# Editing a minibinder against a phage tail assembly chaperone

A histidine sits on a helix near the C-terminus of the target, the phage tail assembly chaperone protein (E, or 41 or 14), one turn from a tyrosine. Together they mark one end of a largely helical site that also contains valines, leucines and several aspartates. All structures and effects on binding described here were computed, not measured.

Target sequence: MAFRLSKTRTFTATVHVGEESFVATFRALPDAQLSEFDAPGAETQKSFLRRVIAGLDGLLDDQDLPLGFSRELLEDLLDYSDLRVAMLGAYHTGFYRAKAGN

Starting binder sequence: NKLKEAYLKVLSDKAKIFKENKPSRSMIKFFINLFVDFFKEFFGDDKEEFIDAKKSFRKYLKDYGDKELLKEFDDLIKEVLN

Predicted structure:
Amino acid sequence: MAFRLSKTRTFTATVHVGEESFVATFRALPDAQLSEFDAPGAETQKSFLRRVIAGLDGLLDDQDLPLGFSRELLEDLLDYSDLRVAMLGAYHTGFYRAKAGN
Amino acid sequence: NKLKEAYLKVLSDKAKIFKENKPSRSMIKFFINLFVDFFKEFFGDDKEEFIDAKKSFRKYLKDYGDKELLKEFDDLIKEVLN
Repeated sequence: MAFRLSKTRTFTATVHVGEESFVATFRALPDAQLSEFDAPGAETQKSFLRRVIAGLDGLLDDQDLPLGFSRELLEDLLDYSDLRVAMLGAYHTGFYRAKAGN
Repeated sequence: NKLKEAYLKVLSDKAKIFKENKPSRSMIKFFINLFVDFFKEFFGDDKEEFIDAKKSFRKYLKDYGDKELLKEFDDLIKEVLN
């Protein structure tokens, strides 16, 4: 038996914000790369999410039209600390779910 | 407060994940930093809630058995209290 080492693995997870939600696609970082983010603070939280977010789905504008994924959209979400922390939570929950089901 | 709710949900979900899985040392360090961020933001809002959360996470770190992680947690929390 052989295990194929993939360069990048991704998973999706639901980001819950109160009664609403959206879906993020995350890049699963190897444990060795987590050390780059070994500090408290909002800057570290943003840097981590910039690194791991590969997609955002289920977001609507004020007119209920879909917002497409863009770096500009991600930066807008990262400015809201509650959204930022919710995305961190979704990464960790999804990471362990994906690890178990690999 | 939506930010507080977001932190509490992440920390609560972390407890379940850590119970059901064996996280790496790096993942535990990531959650230590997240807990410190939570403590910094809401220290003084509700001391009972923070004391309980701190005690629970500290017990996990103690049972995990990595004395350096436990010391790092204690040192970071001490810095926030000053």

The 82-residue binder met the target mainly through two helices. Its first helix ran from the target's Ser81 and Asp82, past Val85 and Gly89, to Thr93 and Tyr96. Its second lay against the target's Leu34, Asp38, Pro40 and His92. Each design below edited the incumbent, meaning the best binder up to that point, and was compared with it.

## Design 1: Lys14Leu/Tyr64Leu

Lys14Leu/Tyr64Leu produced a large predicted gain, and the design became the incumbent. Lys14, in the binder's first helix, had made no steady target contact, whereas leucine packed on the target's His92. Position 64, in the third helix, stayed off the interface. A nonpolar side chain covering the histidine ring is a plausible explanation, although neither edit was tested alone. The gain came despite lost hydrogen bonds to the target's Gln45 and Asp31.

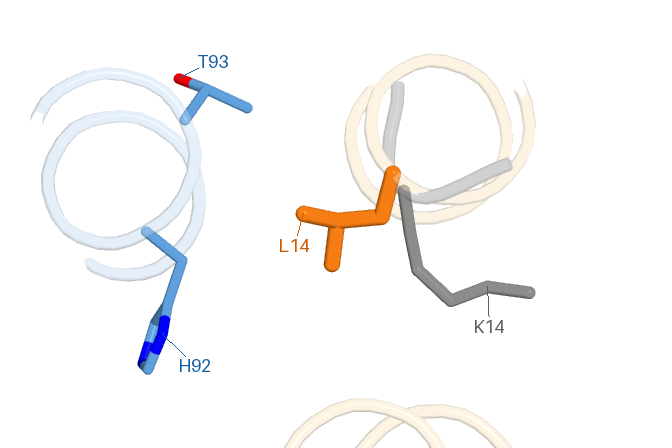
Lys14Leu beside the target's His92 and Thr93, with the old side chain gray, the new one orange and target residues blue. Each close-up shows one of several predicted models, with close polar atoms joined by dashes; only those that persist from model to model count as bonds in the text.

## Design 2: Ala6Val/Ile17Thr/Glu72Lys

With Ala6Val/Ile17Thr/Glu72Lys, predicted affinity fell, and the edits were dropped. Ala6 had packed on the target's Asp82 and Val85, while valine only grazed these and the nearby Val17 and Ala86. Thr17 kept isoleucine's contacts with the target's Thr93 and Tyr96. Lys72 turned a like-charge approach to the target's Asp38 into a salt bridge, but the binder's Phe30 left the target's Leu88. No single edit could be blamed.

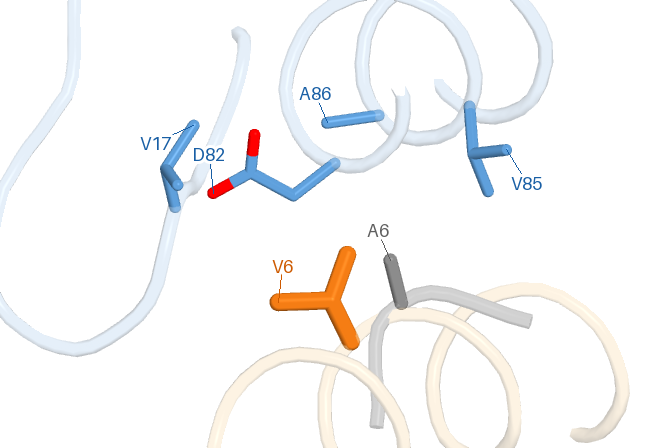
Ala6Val with the target's Val17, Asp82, Val85 and Ala86.

## Design 3: Asn21Glu

Asn21Glu made the binder more likely to bind, by the model, and was carried forward. Asn21, in the loop between the first two helices, had packed on and hydrogen-bonded to the target's Tyr96. Glutamate only brushed that ring, and the binder's Ser26 lost contact with the target's Leu34. These contacts did not explain the gain.

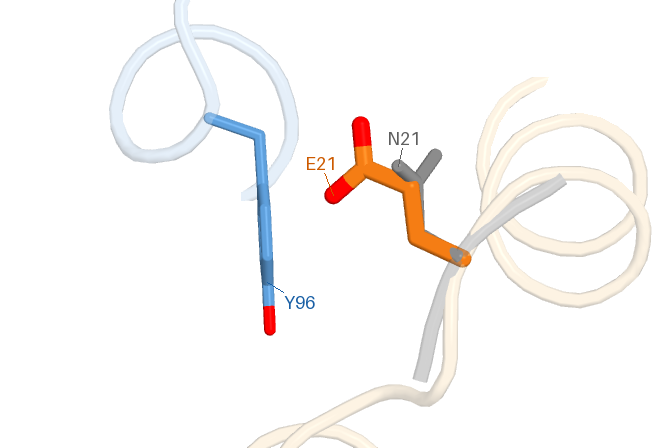
Asn21Glu next to the target's Tyr96.

## Design 4: Pro23Ala

Predicted affinity dropped steeply with Pro23Ala, so the incumbent stayed. This loop proline had no steady target contact, and alanine picked up one with the target's Tyr96. However, the pose shifted, and the start of the binder's first helix lost packing on the target's Ser81 and Asp82. Proline restricts the backbone, so it may have been holding the two helices in a suitable arrangement.

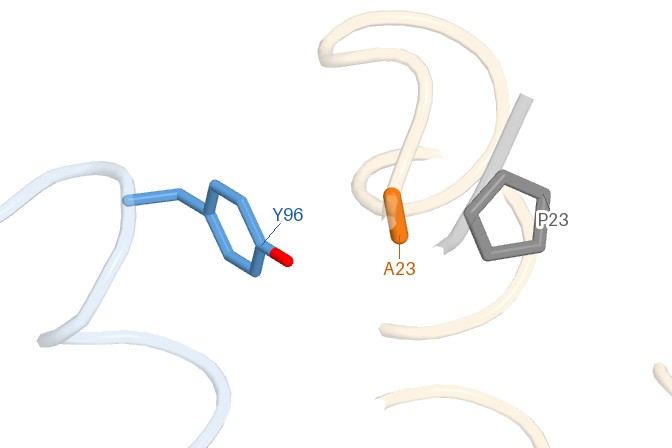
Pro23Ala and the target's Tyr96.

## Design 5: Leu3Tyr

Leu3Tyr brought a large predicted loss and was discarded. Leu3, near the binder's N-terminus, had rested on the target's Ser81 and Asp82. With tyrosine, the model could not place the binder reliably, leaving no new contacts to interpret. The long, rigid ring may have fitted poorly where leucine had sat.

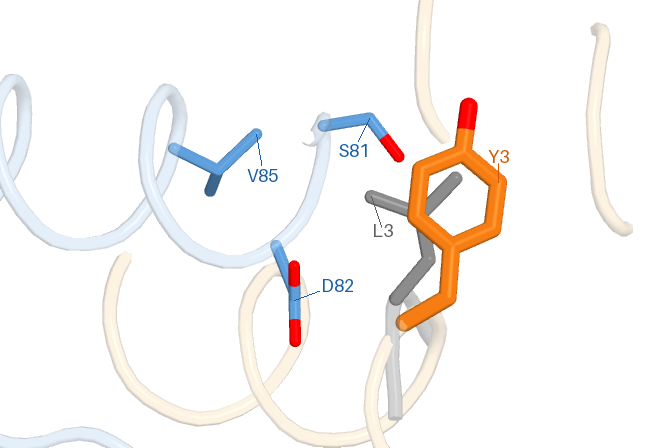
Leu3Tyr with the target's Ser81, Asp82 and Val85.

## Design 6: Lys9Phe

By the model, Lys9Phe left the binder much less likely to bind, and it was not kept. Lysine and phenylalanine both packed from the first helix onto His16, on a target strand, so the contacts gave no clear cause. This position may suit a flexible, charged side chain better than an aromatic one.

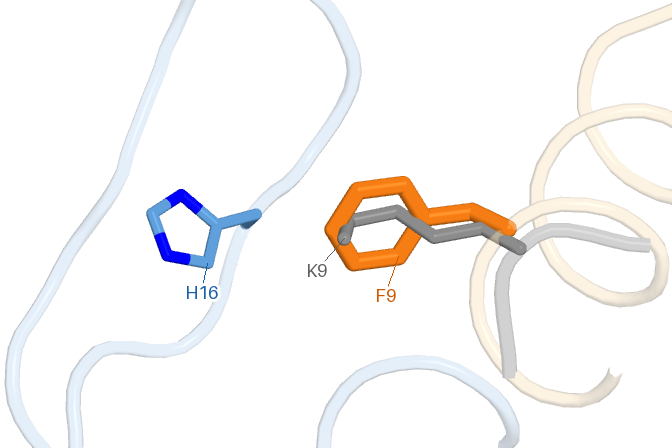
Lys9Phe against the target's His16.

## Design 7: Phe30Asp

Phe30Asp lowered predicted affinity sharply and was rejected. From the binder's second helix, Phe30 had packed on the target's Leu88 and His92. Aspartate still touched the histidine but no longer reached the leucine. The edit probably cost hydrophobic packing while also putting a charge where water could not easily solvate it.

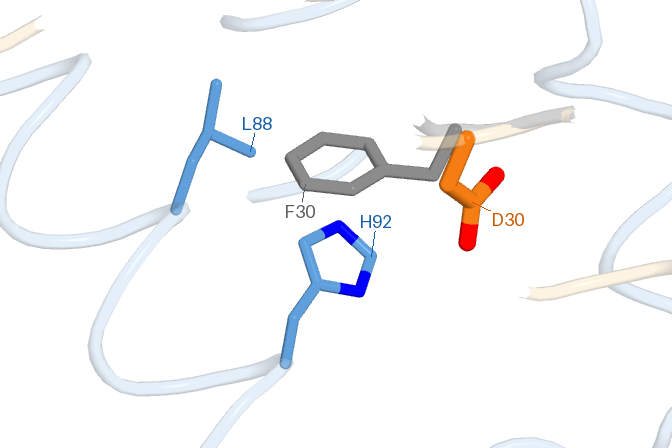
Phe30Asp with the target's Leu88 and His92.

## Design 8: Lys2Leu/Ala6Val/Met27Pro

Predicted affinity rose with Lys2Leu/Ala6Val/Met27Pro, and this design took over as the incumbent. Position 2 moved from the target's Asp82 to its Val17, a natural partner for leucine. Val6 kept alanine's contacts with the target's Asp82 and Val85 and added Val17 and Ala86, packing where in Design 2 it had only grazed.

Early in the second helix, Pro27 packed on the target's Leu34, whereas methionine had lain on Tyr96. The binder's Phe18 now met that tyrosine, while its Asn33 and Val36 gave up contacts along the target's Asp38 to Pro40 loop. Broader nonpolar packing may explain the gain, but the credit belongs to the edits as a group.

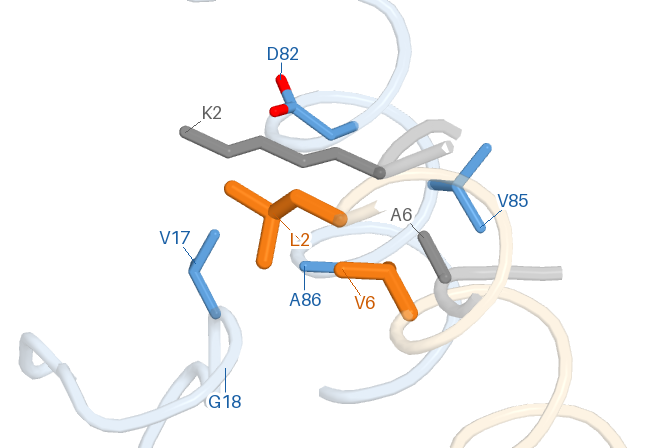
Ala6Val and Lys2Leu among the target's Val17, Gly18, Asp82, Val85 and Ala86.

## Design 9: Ser26Pro

Ser26Pro caused a large predicted loss, and the incumbent held. Near the start of the second helix, Ser26 had packed on the target's Leu34 and hydrogen-bonded to its Asp38 and the backbone of its Ser35. Proline, which has no hydrogen-bond donor, made no steady contact, and the binder's Pro27 also left Leu34. Serine probably anchored this end of the helix.

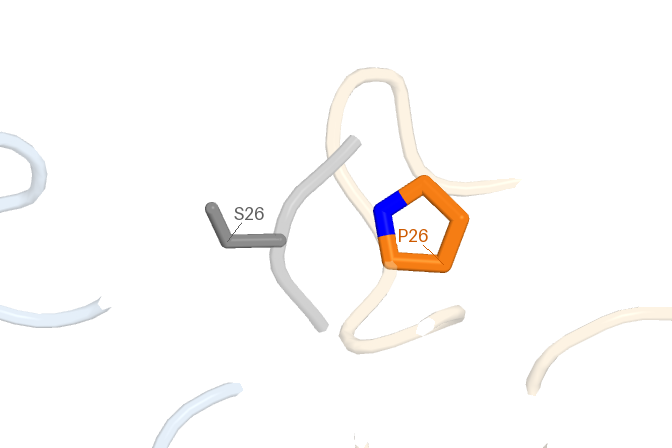
Ser26Pro, with the old binder laid onto the new pose and no target residue close enough to be drawn.

## Design 10: Ile17Thr

Ile17Thr left predicted affinity essentially unchanged, and the incumbent kept its isoleucine. Both residues packed from the first helix on the target's Thr93 and Tyr96. Both also branch at the beta carbon, so threonine may have preserved enough of the shape despite being smaller and more polar.

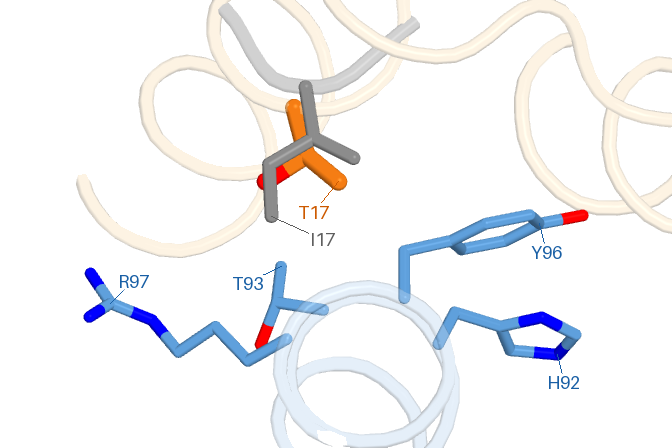
Ile17Thr near the target's His92, Thr93, Tyr96 and Arg97.

## Design 11: Leu2Ile/Phe30Tyr

The model judged Leu2Ile/Phe30Tyr much less likely to bind, and neither edit was retained. Isoleucine at position 2 lay on the target's Asp82 instead of Val17, giving up a nonpolar partner. Tyr30 kept the packing on the target's Leu88 and His92 and added a hydrogen bond to the backbone of Gly89. This design alone could not separate the two effects.

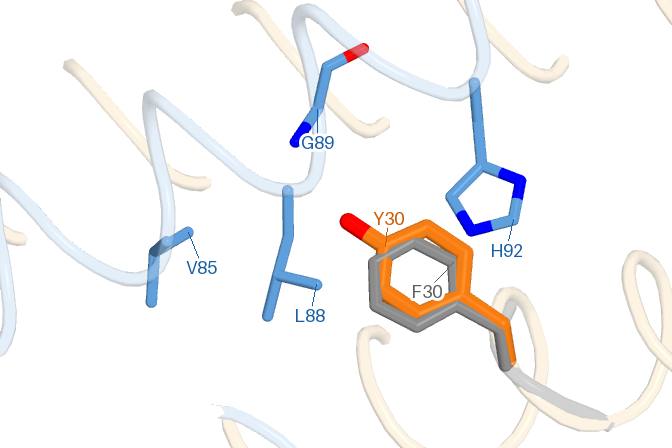
Phe30Tyr with the target's Val85, Leu88, Gly89 and His92.

## Design 12: Phe30Tyr

Phe30Tyr by itself gave a large predicted loss and was set aside. The ring again packed on the target's Leu88 and His92, with a new hydrogen bond to the Gly89 backbone. The added hydroxyl may have crowded the site, or cost more to strip of water than the bond repaid. This edit was enough to account for Design 11, leaving the effect of Leu2Ile unresolved.

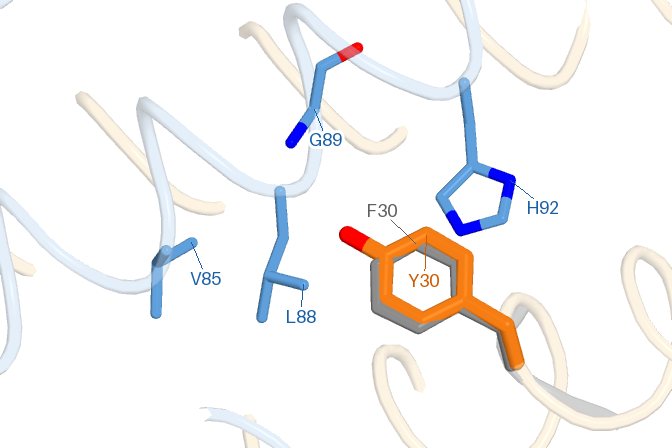
Phe30Tyr as a single edit, beside the target's Val85, Leu88, Gly89 and His92.

## Design 13: Asp13Ala/Ser26Pro

Asp13Ala/Ser26Pro sent predicted affinity far down and was not adopted. Position 13, in the first helix, only skimmed the target's Thr93 with either side chain. Pro26 traded serine's packing and hydrogen bonds for a faint touch on the target's Tyr96. Since Ser26Pro alone had been similarly costly, little could be learned about Asp13Ala.

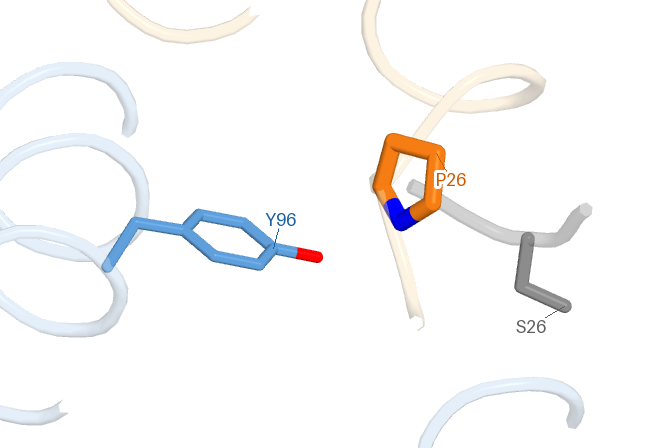
Ser26Pro near the target's Tyr96, with the old binder laid onto the new pose.

## Design 14: Phe18Leu/Lys29Asn

A large predicted loss followed Phe18Leu/Lys29Asn, and the incumbent remained. Phe18, late in the first helix, had packed on the target's Tyr96, but leucine made no steady contact. In the second helix, Asn29 replaced lysine's salt bridge to the target's Asp38 with neutral hydrogen bonds, and the binder's Ser26 lost its own bond to that aspartate. The missing ring, the missing charge or both could have been responsible.

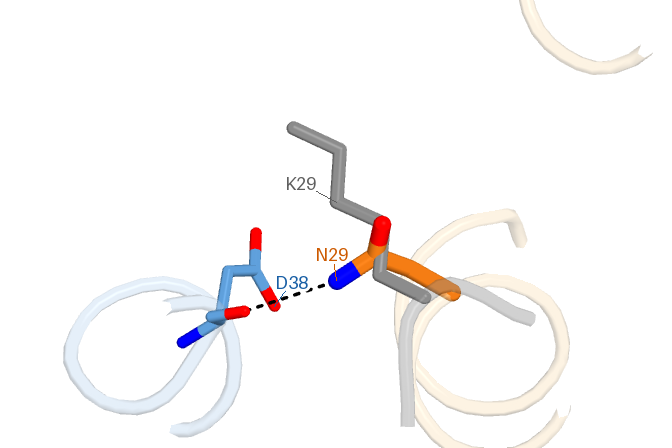
Lys29Asn facing the target's Asp38.

## Design 15: Ala15Phe/Glu72Lys

Ala15Phe/Glu72Lys was less likely to bind, by the model, and went no further. Position 15 made no steady target contact before or after. Glu72, in the fourth helix, had none in the incumbent, while lysine formed a salt bridge with the target's Asp38. Meanwhile, the binder's Ser26 lost its hydrogen bond to that aspartate, and its Leu2 and Val6 came off the target's Val17. Those losses may have outweighed the new charge pair, though which edit caused them was unclear.

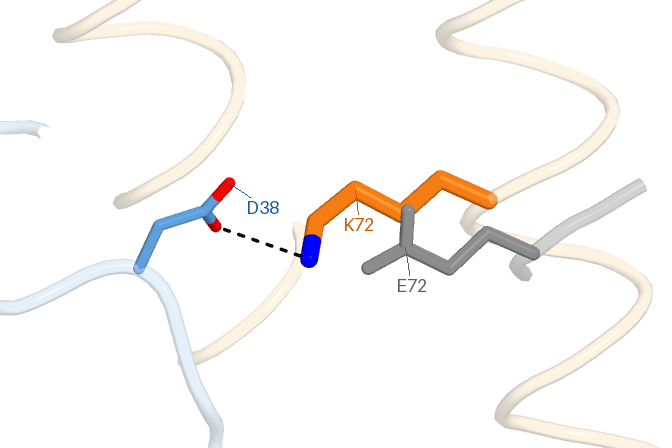
Glu72Lys and the target's Asp38.

## Design 16: Leu3Ser

Predicted affinity declined with Leu3Ser, so leucine stayed. Serine kept contact with the target's Asp82 and hydrogen-bonded to it, but no longer packed on Ser81. The binder's Val6 also lost the target's Val85. Taken with Leu3Tyr, this suggested that a medium-sized aliphatic side chain seated the first helix better than a small polar or large aromatic one.

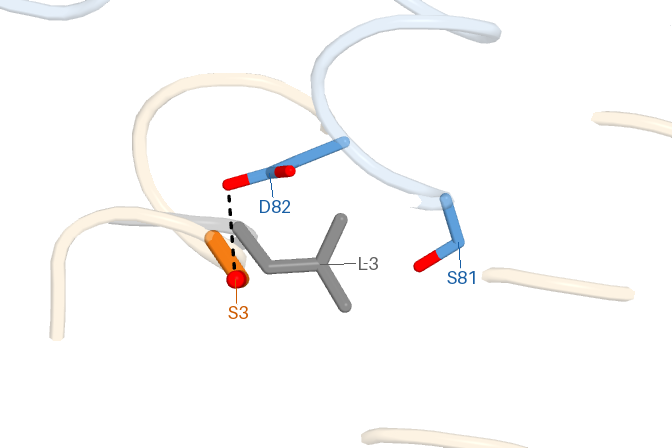
Leu3Ser beside the target's Ser81 and Asp82.

## Design 17: Ser26Pro/Asp52Arg

Ser26Pro/Asp52Arg came out as a predicted loss and did not replace the incumbent. Pro26 again gave up serine's contacts with the target's Leu34, Ser35 and Asp38 and only glanced off Tyr96. The binder's Lys29 also lost its salt bridge. Position 52, in the third helix, stayed clear of the target with either charge, so the contacts did not explain why this loss was milder than with Ser26Pro alone.

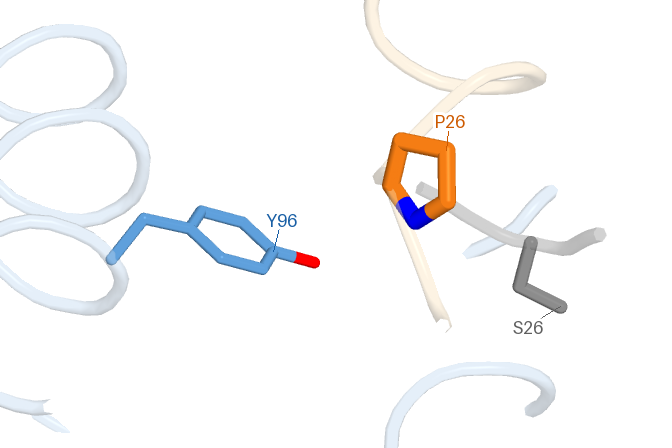
Ser26Pro and the target's Tyr96, with the old binder superposed on the new pose.

## Design 18: Phe30Trp

With Phe30Trp, predicted affinity fell a long way, and phenylalanine was retained. Tryptophan packed on the same target residues, Leu88 and His92, so no lost partner explained the result. Aspartate, tyrosine and tryptophan had all fared poorly here, suggesting a snug nonpolar site that tolerated neither charge nor extra bulk.

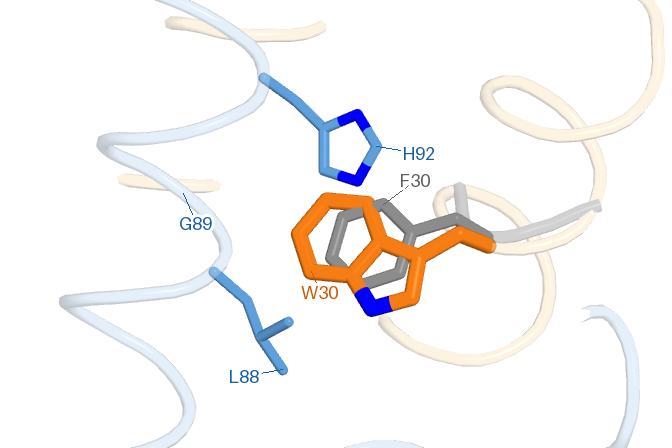
Phe30Trp with the target's Leu88, Gly89 and His92.

## The resulting binder

Design 8 was the best overall. It carried Lys2Leu/Ala6Val/Lys14Leu/Asn21Glu/Met27Pro/Tyr64Leu, had a confidently modelled interface, and showed a large predicted gain over the start.

Final binder sequence: NLLKEVYLKVLSDLAKIFKEEKPSRSPIKFFINLFVDFFKEFFGDDKEEFIDAKKSFRKYLKDLGDKELLKEFDDLIKEVLN

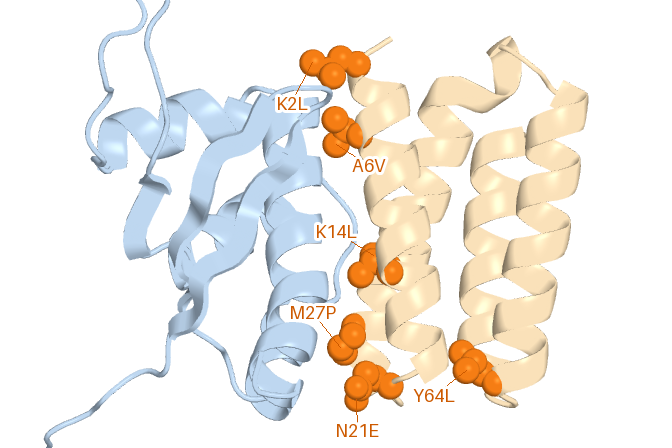
The final complex, with the target pale blue, the binder pale orange and side chains that differ from the start as orange spheres.

## What this target wants from a binder

The predictions favored a mostly aliphatic face on the binder's first helix. Leu2 and Val6 covered the target's Val17, Leu3 sat on its Ser81 and Asp82, Val10 on its Val85 and Gly89, and Leu14 on its His92 and Thr93. Positions 2, 6 and 14 improved only alongside other edits, so their individual worth remained uncertain. The binder's position 9 preferred lysine to phenylalanine, while position 17 accepted isoleucine or threonine. Around the target's Tyr96, the favored binder had Phe18, Glu21 and Pro23.

On the second helix, the predictions favored phenylalanine at position 30, against the target's Leu88 and His92, and a small hydrogen-bond donor, serine, at position 26, by its Ser35 and Asp38. Less directly, they supported Pro27 on the target's Leu34 and a positive Lys29 opposite its Asp38.

The predictions argued against charge or added bulk at binder position 30, proline at 26, alanine at 23, and tyrosine or serine at 3. They also gave little reason to trade packing for polar contacts: new hydrogen bonds from Tyr30 and Ser3, and a salt bridge from Lys72, all appeared in designs predicted to bind less well.